# Shaping a minibinder for an RpiR family regulator

The target is an RpiR family transcriptional regulator from Enterobacter cancerogenus, and the sequence used here may be one domain of it. The site is mostly helical, with nonpolar patches bordered by polar and charged residues.

Target sequence: MKNYIIKLKDNISKLAPGERKIAEYLLNNLDDLNGLSSKNMSMIVGVAQSSISKFCKKMGAKGFSELKLSLLLEHNKNQAEIKRNPHLHGSTNSNDTLPIIAEKLLHSNIESMRNTIDNLDF

Starting binder, 69 residues in length: SAKELFLAFLDESAKSPPEQTEKYVNVVLNPDDPEDEDDPEEDKFFRRMMRQAAPRLNTILSIIKILRQ

Computed backbone of the complex, before any changes:
């Protein structure tokens, strides 16, 4: 993973004014990236959508979707000591509540997807 | 690469509460940010990978929300 939060912070003083507006908005809104599109960011920050695409490339991301997810993943890791869900993998047991069973199903599906994708990387 | 990012998403999702997995899916598949034909191919591929995974994950996430009420 490419540590985009650090990259944004390290480069912010070297950015052009429009680029700085993009970087500052992203860094100040790491908890709210879910609702962020290139369209609404363009309107909020006051830059063209093409400027957002160019900025993503300048930071080494292939596109805005990659940059947004990477920032959110890094942000979550930086808060790792706050709370993480215990691993709910493994077989269900007779004492599991329905919410616990559903959480175990989610993690089982995630693990299955991971194993499938990993096997394609030879 | 798109593959590395998708694997990182799955790794973090497995370690995170269900609501965090939902955030990861929604940040990628924002309906207000539709795919553009001029988008880089690797970004398009990544979005397609997420679009394939999302229906199953979102169904389970919805069930979890209902059961927690």
């Amino acid at each position: 993973m490419k540590n985009y939060i650090i990259k944004l912070k390290d480069n912010i003083s070297k950015l052009a004014p429009g680029e700085r507006k993009i970087a500052e908005y992203l860094l100040n809104n790491l908890d709210d990236l879910n609702g962020l599109s290139s369209k609404n960011m363009s309107m909020i920050v006051g830059v063209a959508q093409s400027s957002i695409s160019k900025f993503c490339k300048k930071m080494g991301a292939k596109g805005f979707s990659e940059l947004k997810l990477s920032l959110l993943l890094e942000h979550n890791k930086n808060q790792a000591e706050i709370k993480r869900n215990p691993h709910l993998h493994g077989s269900t047991n007779s004492n599991d509540t329905l919410p616990i069973i559903a959480e175990k199903l989610l993690h089982s599906n995630i693990e299955s997807m991971r194993n499938t994708i990993d096997n394609l990387d030879f | 690469s798109a593959k590395e990012l998708f694997l990182a998403f799955l790794d973090e999702s497995a370690k995170s509460p269900p609501e965090q997995t939902e955030k990861y899916v929604n940040v990628v598949l924002n309906p207000d940010d539709p795919e553009d034909e001029d988008d880089p191919e690797e970004d398009k591929f990544f979005r397609r990978m997420m679009r394939q995974a999302a229906p199953r994950l979102n169904t389970i996430l919805s069930i979890i929300k209902i059961l927690r009420q």

Initially, binder helices 1 and 3 cover target L106, I110, M113 and I117, while helix 2 lies against target L69, L72 and L73. Each design makes one substitution in the best binder so far, called the reference. All structures and outcomes are computed, and none is confirmed by experiment.

## Design 1: A14→W

Applied to the starting binder, A14→W is predicted to favor binding strongly. The alanine, in helix 1, offers only a backbone hydrogen bond to target H107. Tryptophan lays its broad ring against target H89, H107 and I110, plausibly burying surface that a methyl group cannot reach. Elsewhere, binder K23 and D33 gain hydrogen bonds to the target backbone, while binder E12 loses its salt bridge to target R84. This design becomes the reference.

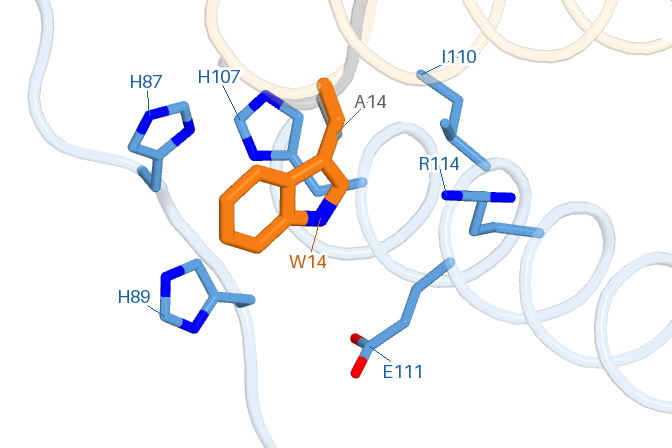
A14→W near target H89, H107 and I110, with the old side chain gray, the new one orange and target residues blue. These views use one predicted model apiece and draw its polar contacts as dashes; the text counts only contacts that most of the models share.

## Design 2: P18→S

P18→S is expected to leave the binder holding the target far less tightly than the reference does. The proline rests against target E103, and with serine no reliable complex emerges. Its ring may supply both contact surface and rigidity at the start of helix 2.

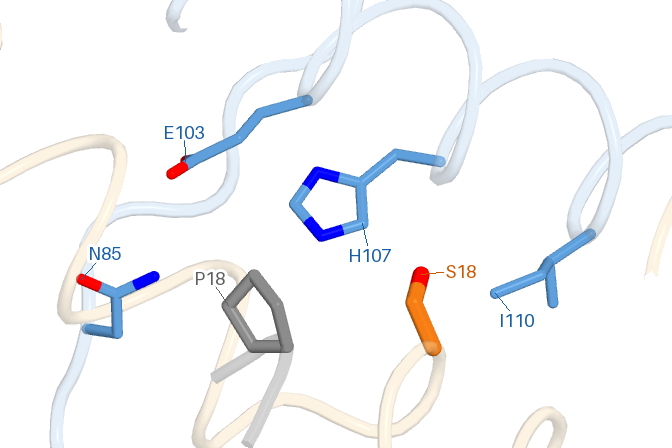
P18→S, overlaid on the reference pose, near target E103, H107 and I110.

## Design 3: M50→Q

The M50→Q variant has far lower predicted affinity than the reference. The helix 3 methionine meets target L69, whereas the glutamine variant cannot be placed with confidence. Glutamine is similar in length, but its amide needs hydrogen bond partners, which likely makes it a poor neighbor for leucine.

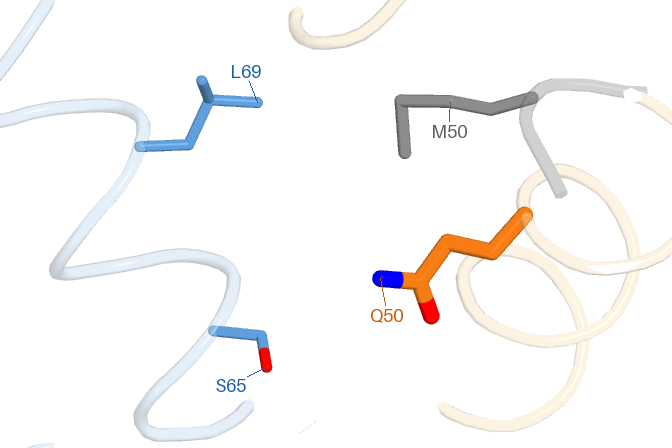
M50→Q beside target S65 and L69.

## Design 4: A53→M

Made in the reference, A53→M strongly disfavors modelled binding. Both side chains touch target M113 from helix 3. Binder Y24 and M49 gain contacts with target L69 and I117, respectively, but binder D36 loses a salt bridge to target K62. Crowding by the larger residue is possible, though the contacts do not clearly explain so large a decline.

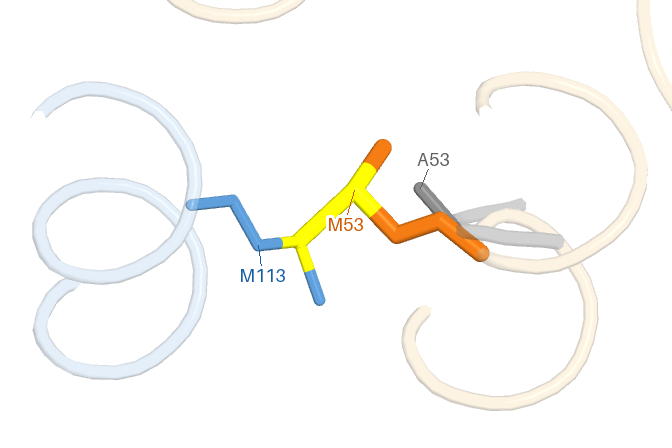
A53→M beside target M113.

## Design 5: P34→E

By prediction, P34→E leaves the binder much more weakly attached than the reference. This loop proline only grazes target K62. Glutamate might seem a natural partner for that lysine, yet the bound arrangement becomes uncertain. The proline may matter chiefly for the shape of the loop.

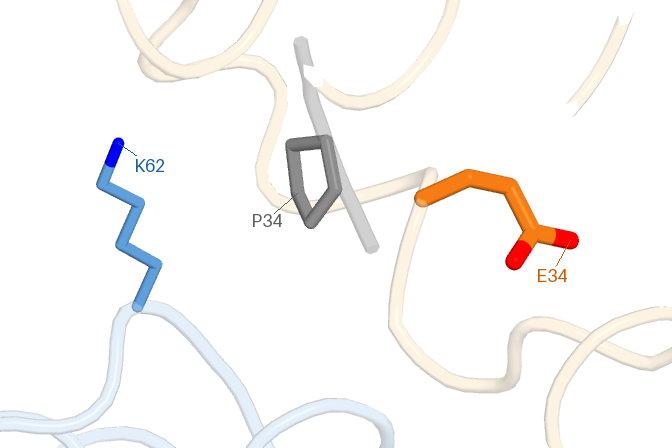
P34→E near target K62.

## Design 6: I64→K

With I64→K, computed affinity falls far below that of the reference. The isoleucine, in helix 3, nestles among target A102, E103 and L106. Lysine could in principle pair with E103, but no dependable complex results. Placing a charge against this partly nonpolar patch probably sacrifices a close hydrophobic fit.

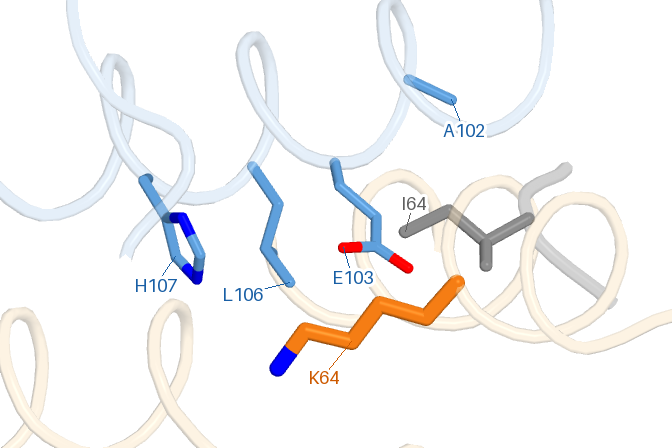
I64→K, overlaid on the reference pose, with target A102, E103 and L106.

## Design 7: S16→M

Applied to the reference, S16→M is predicted to disfavor binding strongly. The loop serine forms a hydrogen bond with target N76, and with methionine the binder's position is unresolved. Losing the hydroxyl and adding bulk could both contribute.

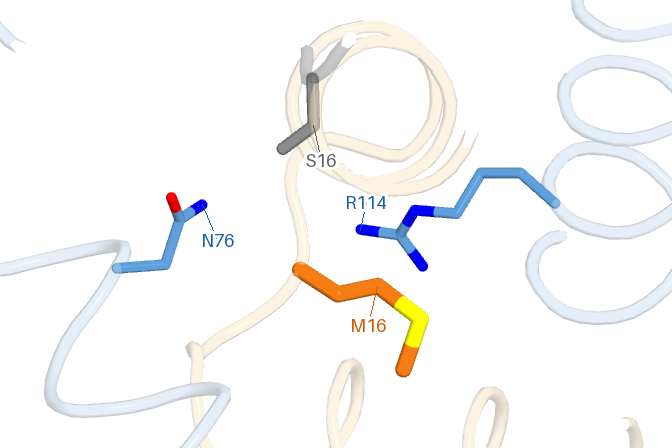
S16→M, overlaid on the reference pose, with target N76 and R114.

## Design 8: D33→I

D33→I is expected to give a far looser hold on the target than the reference has. The loop aspartate accepts hydrogen bonds from the backbone of target F64, S65 and E66. These residues begin a helix, where exposed NH groups suit a carboxylate. The isoleucine side chain cannot cap a helix this way, which may explain why the variant has no well-defined placement.

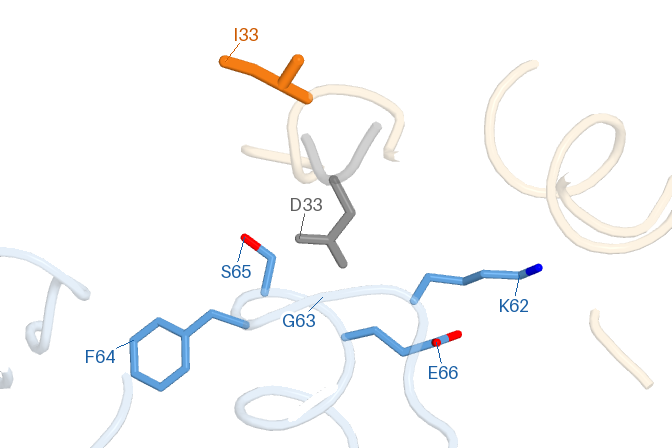
D33→I, overlaid on the reference pose, beside target K62 through E66.

## Design 9: P17→K

The P17→K variant has much lower modelled affinity than the reference. The proline makes no consistent target contact in the reference, so lost contacts do not explain why the complex becomes uncertain. Lysine may loosen the loop or be repelled by target K77 and K83.

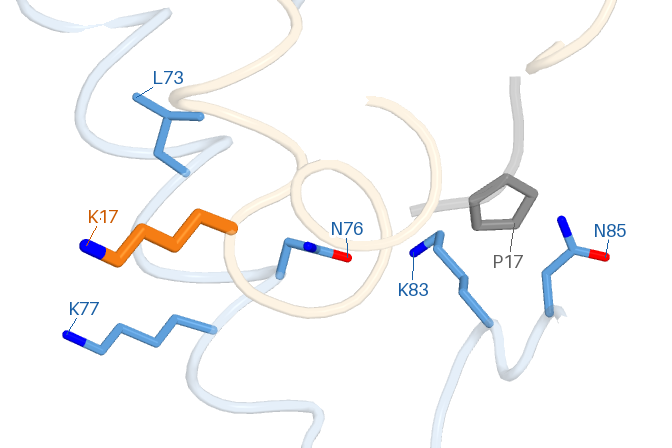
P17→K, overlaid on the reference pose, near target K77, K83 and N85.

## Design 10: I64→A

Introduced into the reference, I64→A strongly disfavors predicted binding. Alanine removes most of the side chain that meets target A102, E103 and L106, and no trustworthy complex emerges. Since both alanine and lysine fare poorly, the position appears to need nonpolar bulk.

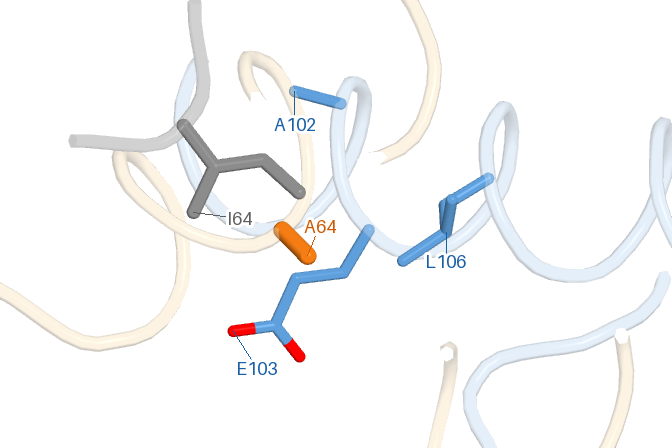
I64→A, overlaid on the reference pose, with target A102, E103 and L106.

## Design 11: Y24→V

Y24→V is computed to leave the binder far less tightly bound than the reference. From helix 2, the tyrosine lies against target L72 and L73 and forms a hydrogen bond with target N76. The valine variant has no settled placement, probably because its short side chain offers neither that reach nor a hydroxyl.

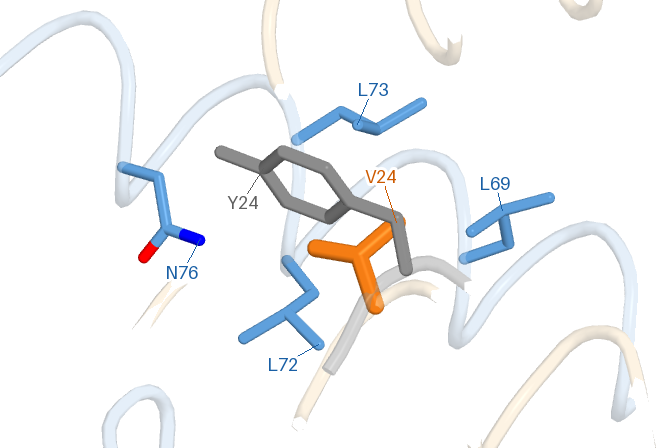
Y24→V among target L69, L72, L73 and N76.

## Design 12: W14→T

For W14→T, predicted affinity is far below that of the reference. Tryptophan covers target H89, H107 and I110, whereas threonine merely brushes the latter two. Binder L7 also loses contact with target R114. Together with the original alanine, this suggests that small side chains leave too much of this surface uncovered.

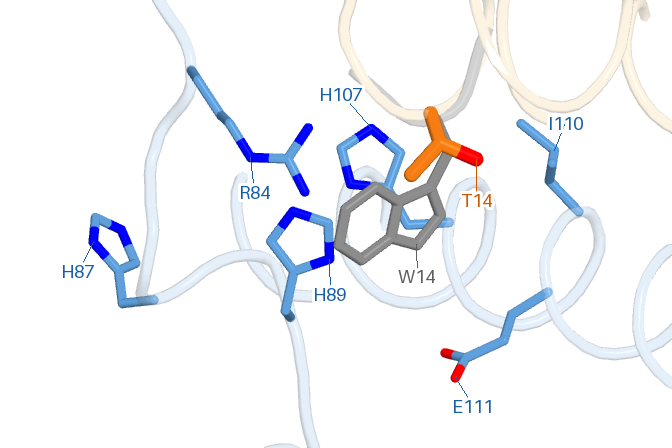
W14→T near target H89, H107 and I110.

## Design 13: F9→I

Applied to the reference, F9→I is predicted to disfavor binding strongly. The helix 1 phenylalanine only skims target L69 and L73, yet with isoleucine the binder cannot be positioned reliably. Such light contacts explain little; the ring may instead support the binder's own fold.

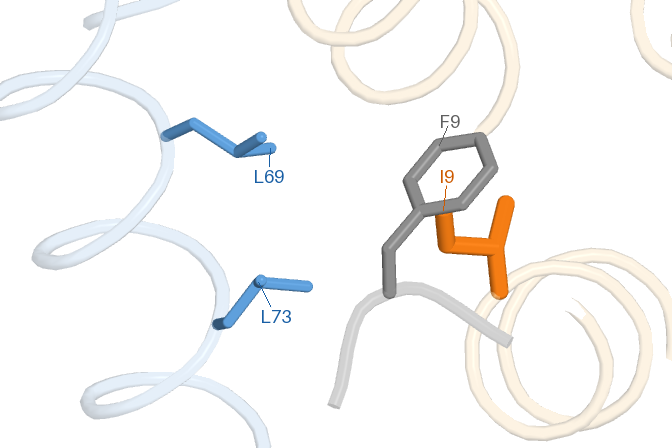
F9→I, overlaid on the reference pose, near target L69 and L73.

## Design 14: K23→E

K23→E is expected to leave the binder holding the target less tightly than the reference does. Both residues touch target N34 from helix 2, but glutamate cannot donate lysine's hydrogen bond to the backbone of target D31. Nearby target D31 and D32 may also repel it. Binder E12 and S16 lose their hydrogen bonds to target N76 as well.

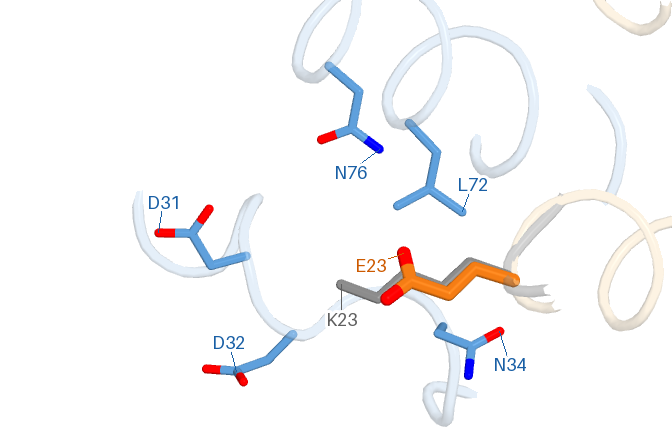
K23→E near target D31, D32 and N34.

## Design 15: S16→D

The S16→D variant has far lower computed affinity than the reference. Aspartate replaces the hydroxyl that bonds to target N76, and the binding mode becomes unclear. As methionine also fares poorly, the loop seems to prefer a small, uncharged polar residue.

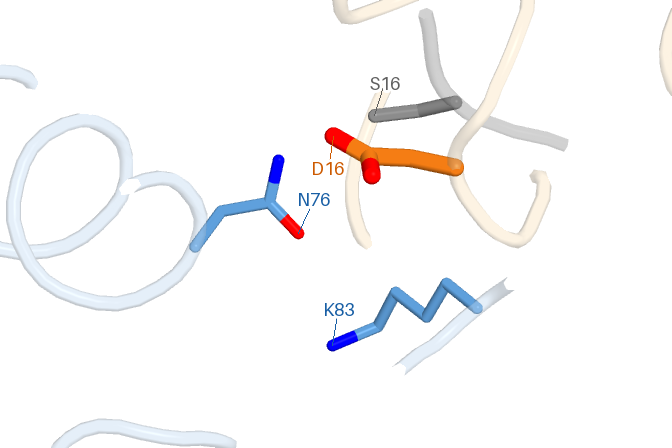
S16→D, overlaid on the reference pose, near target N76 and K83.

## Design 16: P31→D

Made in the reference, P31→D favors predicted binding. The loop proline hardly reaches target S65, whereas aspartate settles against it. Binder A8 also gains contact with target M1, and binder F9 and Y24 with target L69. Freeing the backbone from proline may let the binder seat more closely, with a polar group suited to the neighboring serine. This design, carrying W14 and D31, becomes the reference.

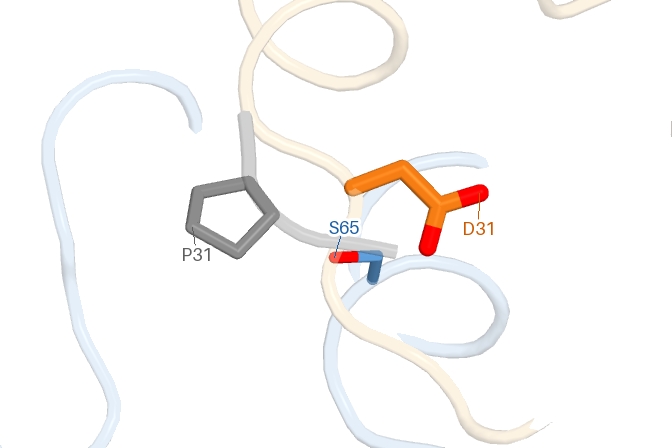
P31→D beside target S65.

## Design 17: L10→I

By prediction, L10→I leaves the binder less tightly bound than the new reference. Either isomer contacts target I110, M113 and R114. Binder M49 gains a contact with target I117, but binder L7, A8 and F9 lose theirs with target R114, M1 and L69, respectively. Branching nearer the backbone may shift how helix 1 sits.

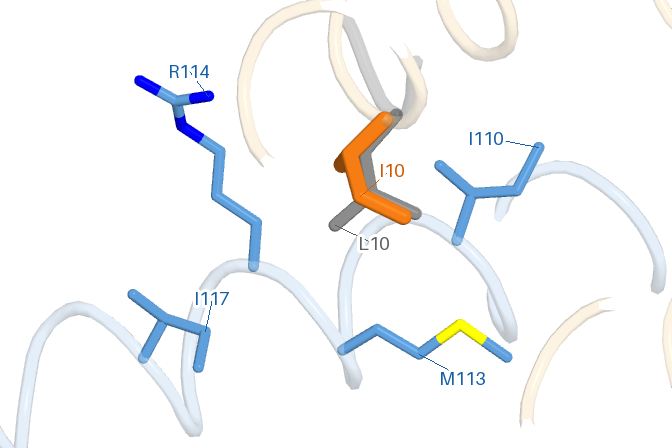
L10→I among target I110, M113, R114 and I117.

## Design 18: L5→A

With L5→A, modelled affinity is lower than that of the reference. The leucine reaches from helix 1 to target E66 and L69, while alanine makes only a glancing contact with target M1. A new contact between binder K3 and target I117 apparently cannot make up for the lost packing.

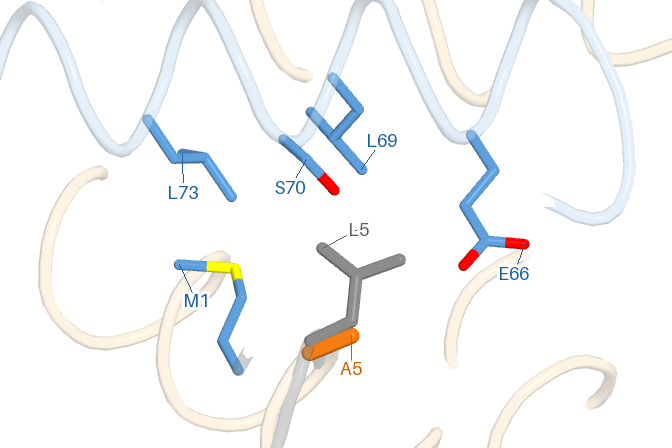
L5→A near target M1, E66 and L69.

## Design 19: E42→D

Applied to the reference, E42→D is predicted to be roughly neutral for binding. The helix 3 glutamate leans on target F122, while the shorter aspartate has no lasting partner. Binder F45 and F46 also lose contacts with target F122 and L120, respectively. New salt bridges, from binder K3 to target D121 and binder R47 to target E66, may offset these losses. The reference keeps E42.

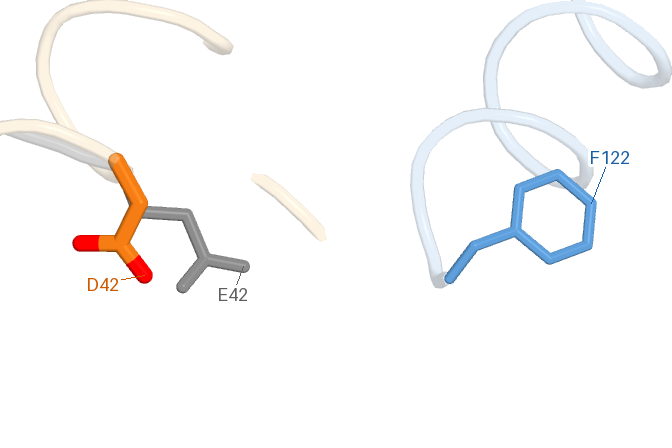
E42→D near target F122.

## What the target wants from a binder

The best design carries A14→W and P31→D. Its interface is confidently modelled, and its predicted binding is far better than that of the starting binder.

Final sequence: SAKELFLAFLDESWKSPPEQTEKYVNVVLNDDDPEDEDDPEEDKFFRRMMRQAAPRLNTILSIIKILRQ

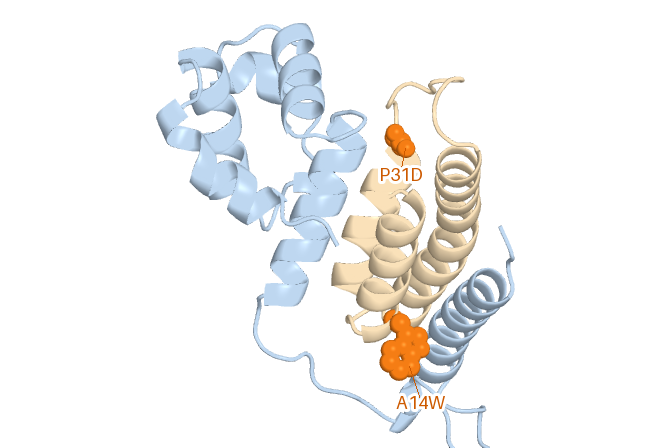
The final complex, with the target pale blue, the binder pale orange and the side chains from A14→W and P31→D as orange spheres.

The predictions favor well-fitted nonpolar side chains along the target helices. That means a large aromatic at binder position 14 against target H89, H107 and I110, leucine at 10 against target I110 and M113, and isoleucine at 64 against target A102 and L106. Binder L5, Y24 and M50 cover the patch around target L69, while position 53 does better with alanine than with bulkier methionine.

Around these patches, the predictions favor specific polar partners: binder S16 and Y24 for target N76, binder K23 for the backbone of target D31, aspartate at binder position 31 beside target S65, and binder D33 capping the target helix that starts at F64. Binder position 42 tolerates either acidic residue.

They disfavor shrinking the nonpolar anchors, making them polar, or replacing the hydrogen-bonding side chains at binder positions 16, 23 and 33. They also favor keeping binder F9, P17, P18 and P34, whose modest contacts suggest that a residue can matter for the binder's shape while touching little of the target.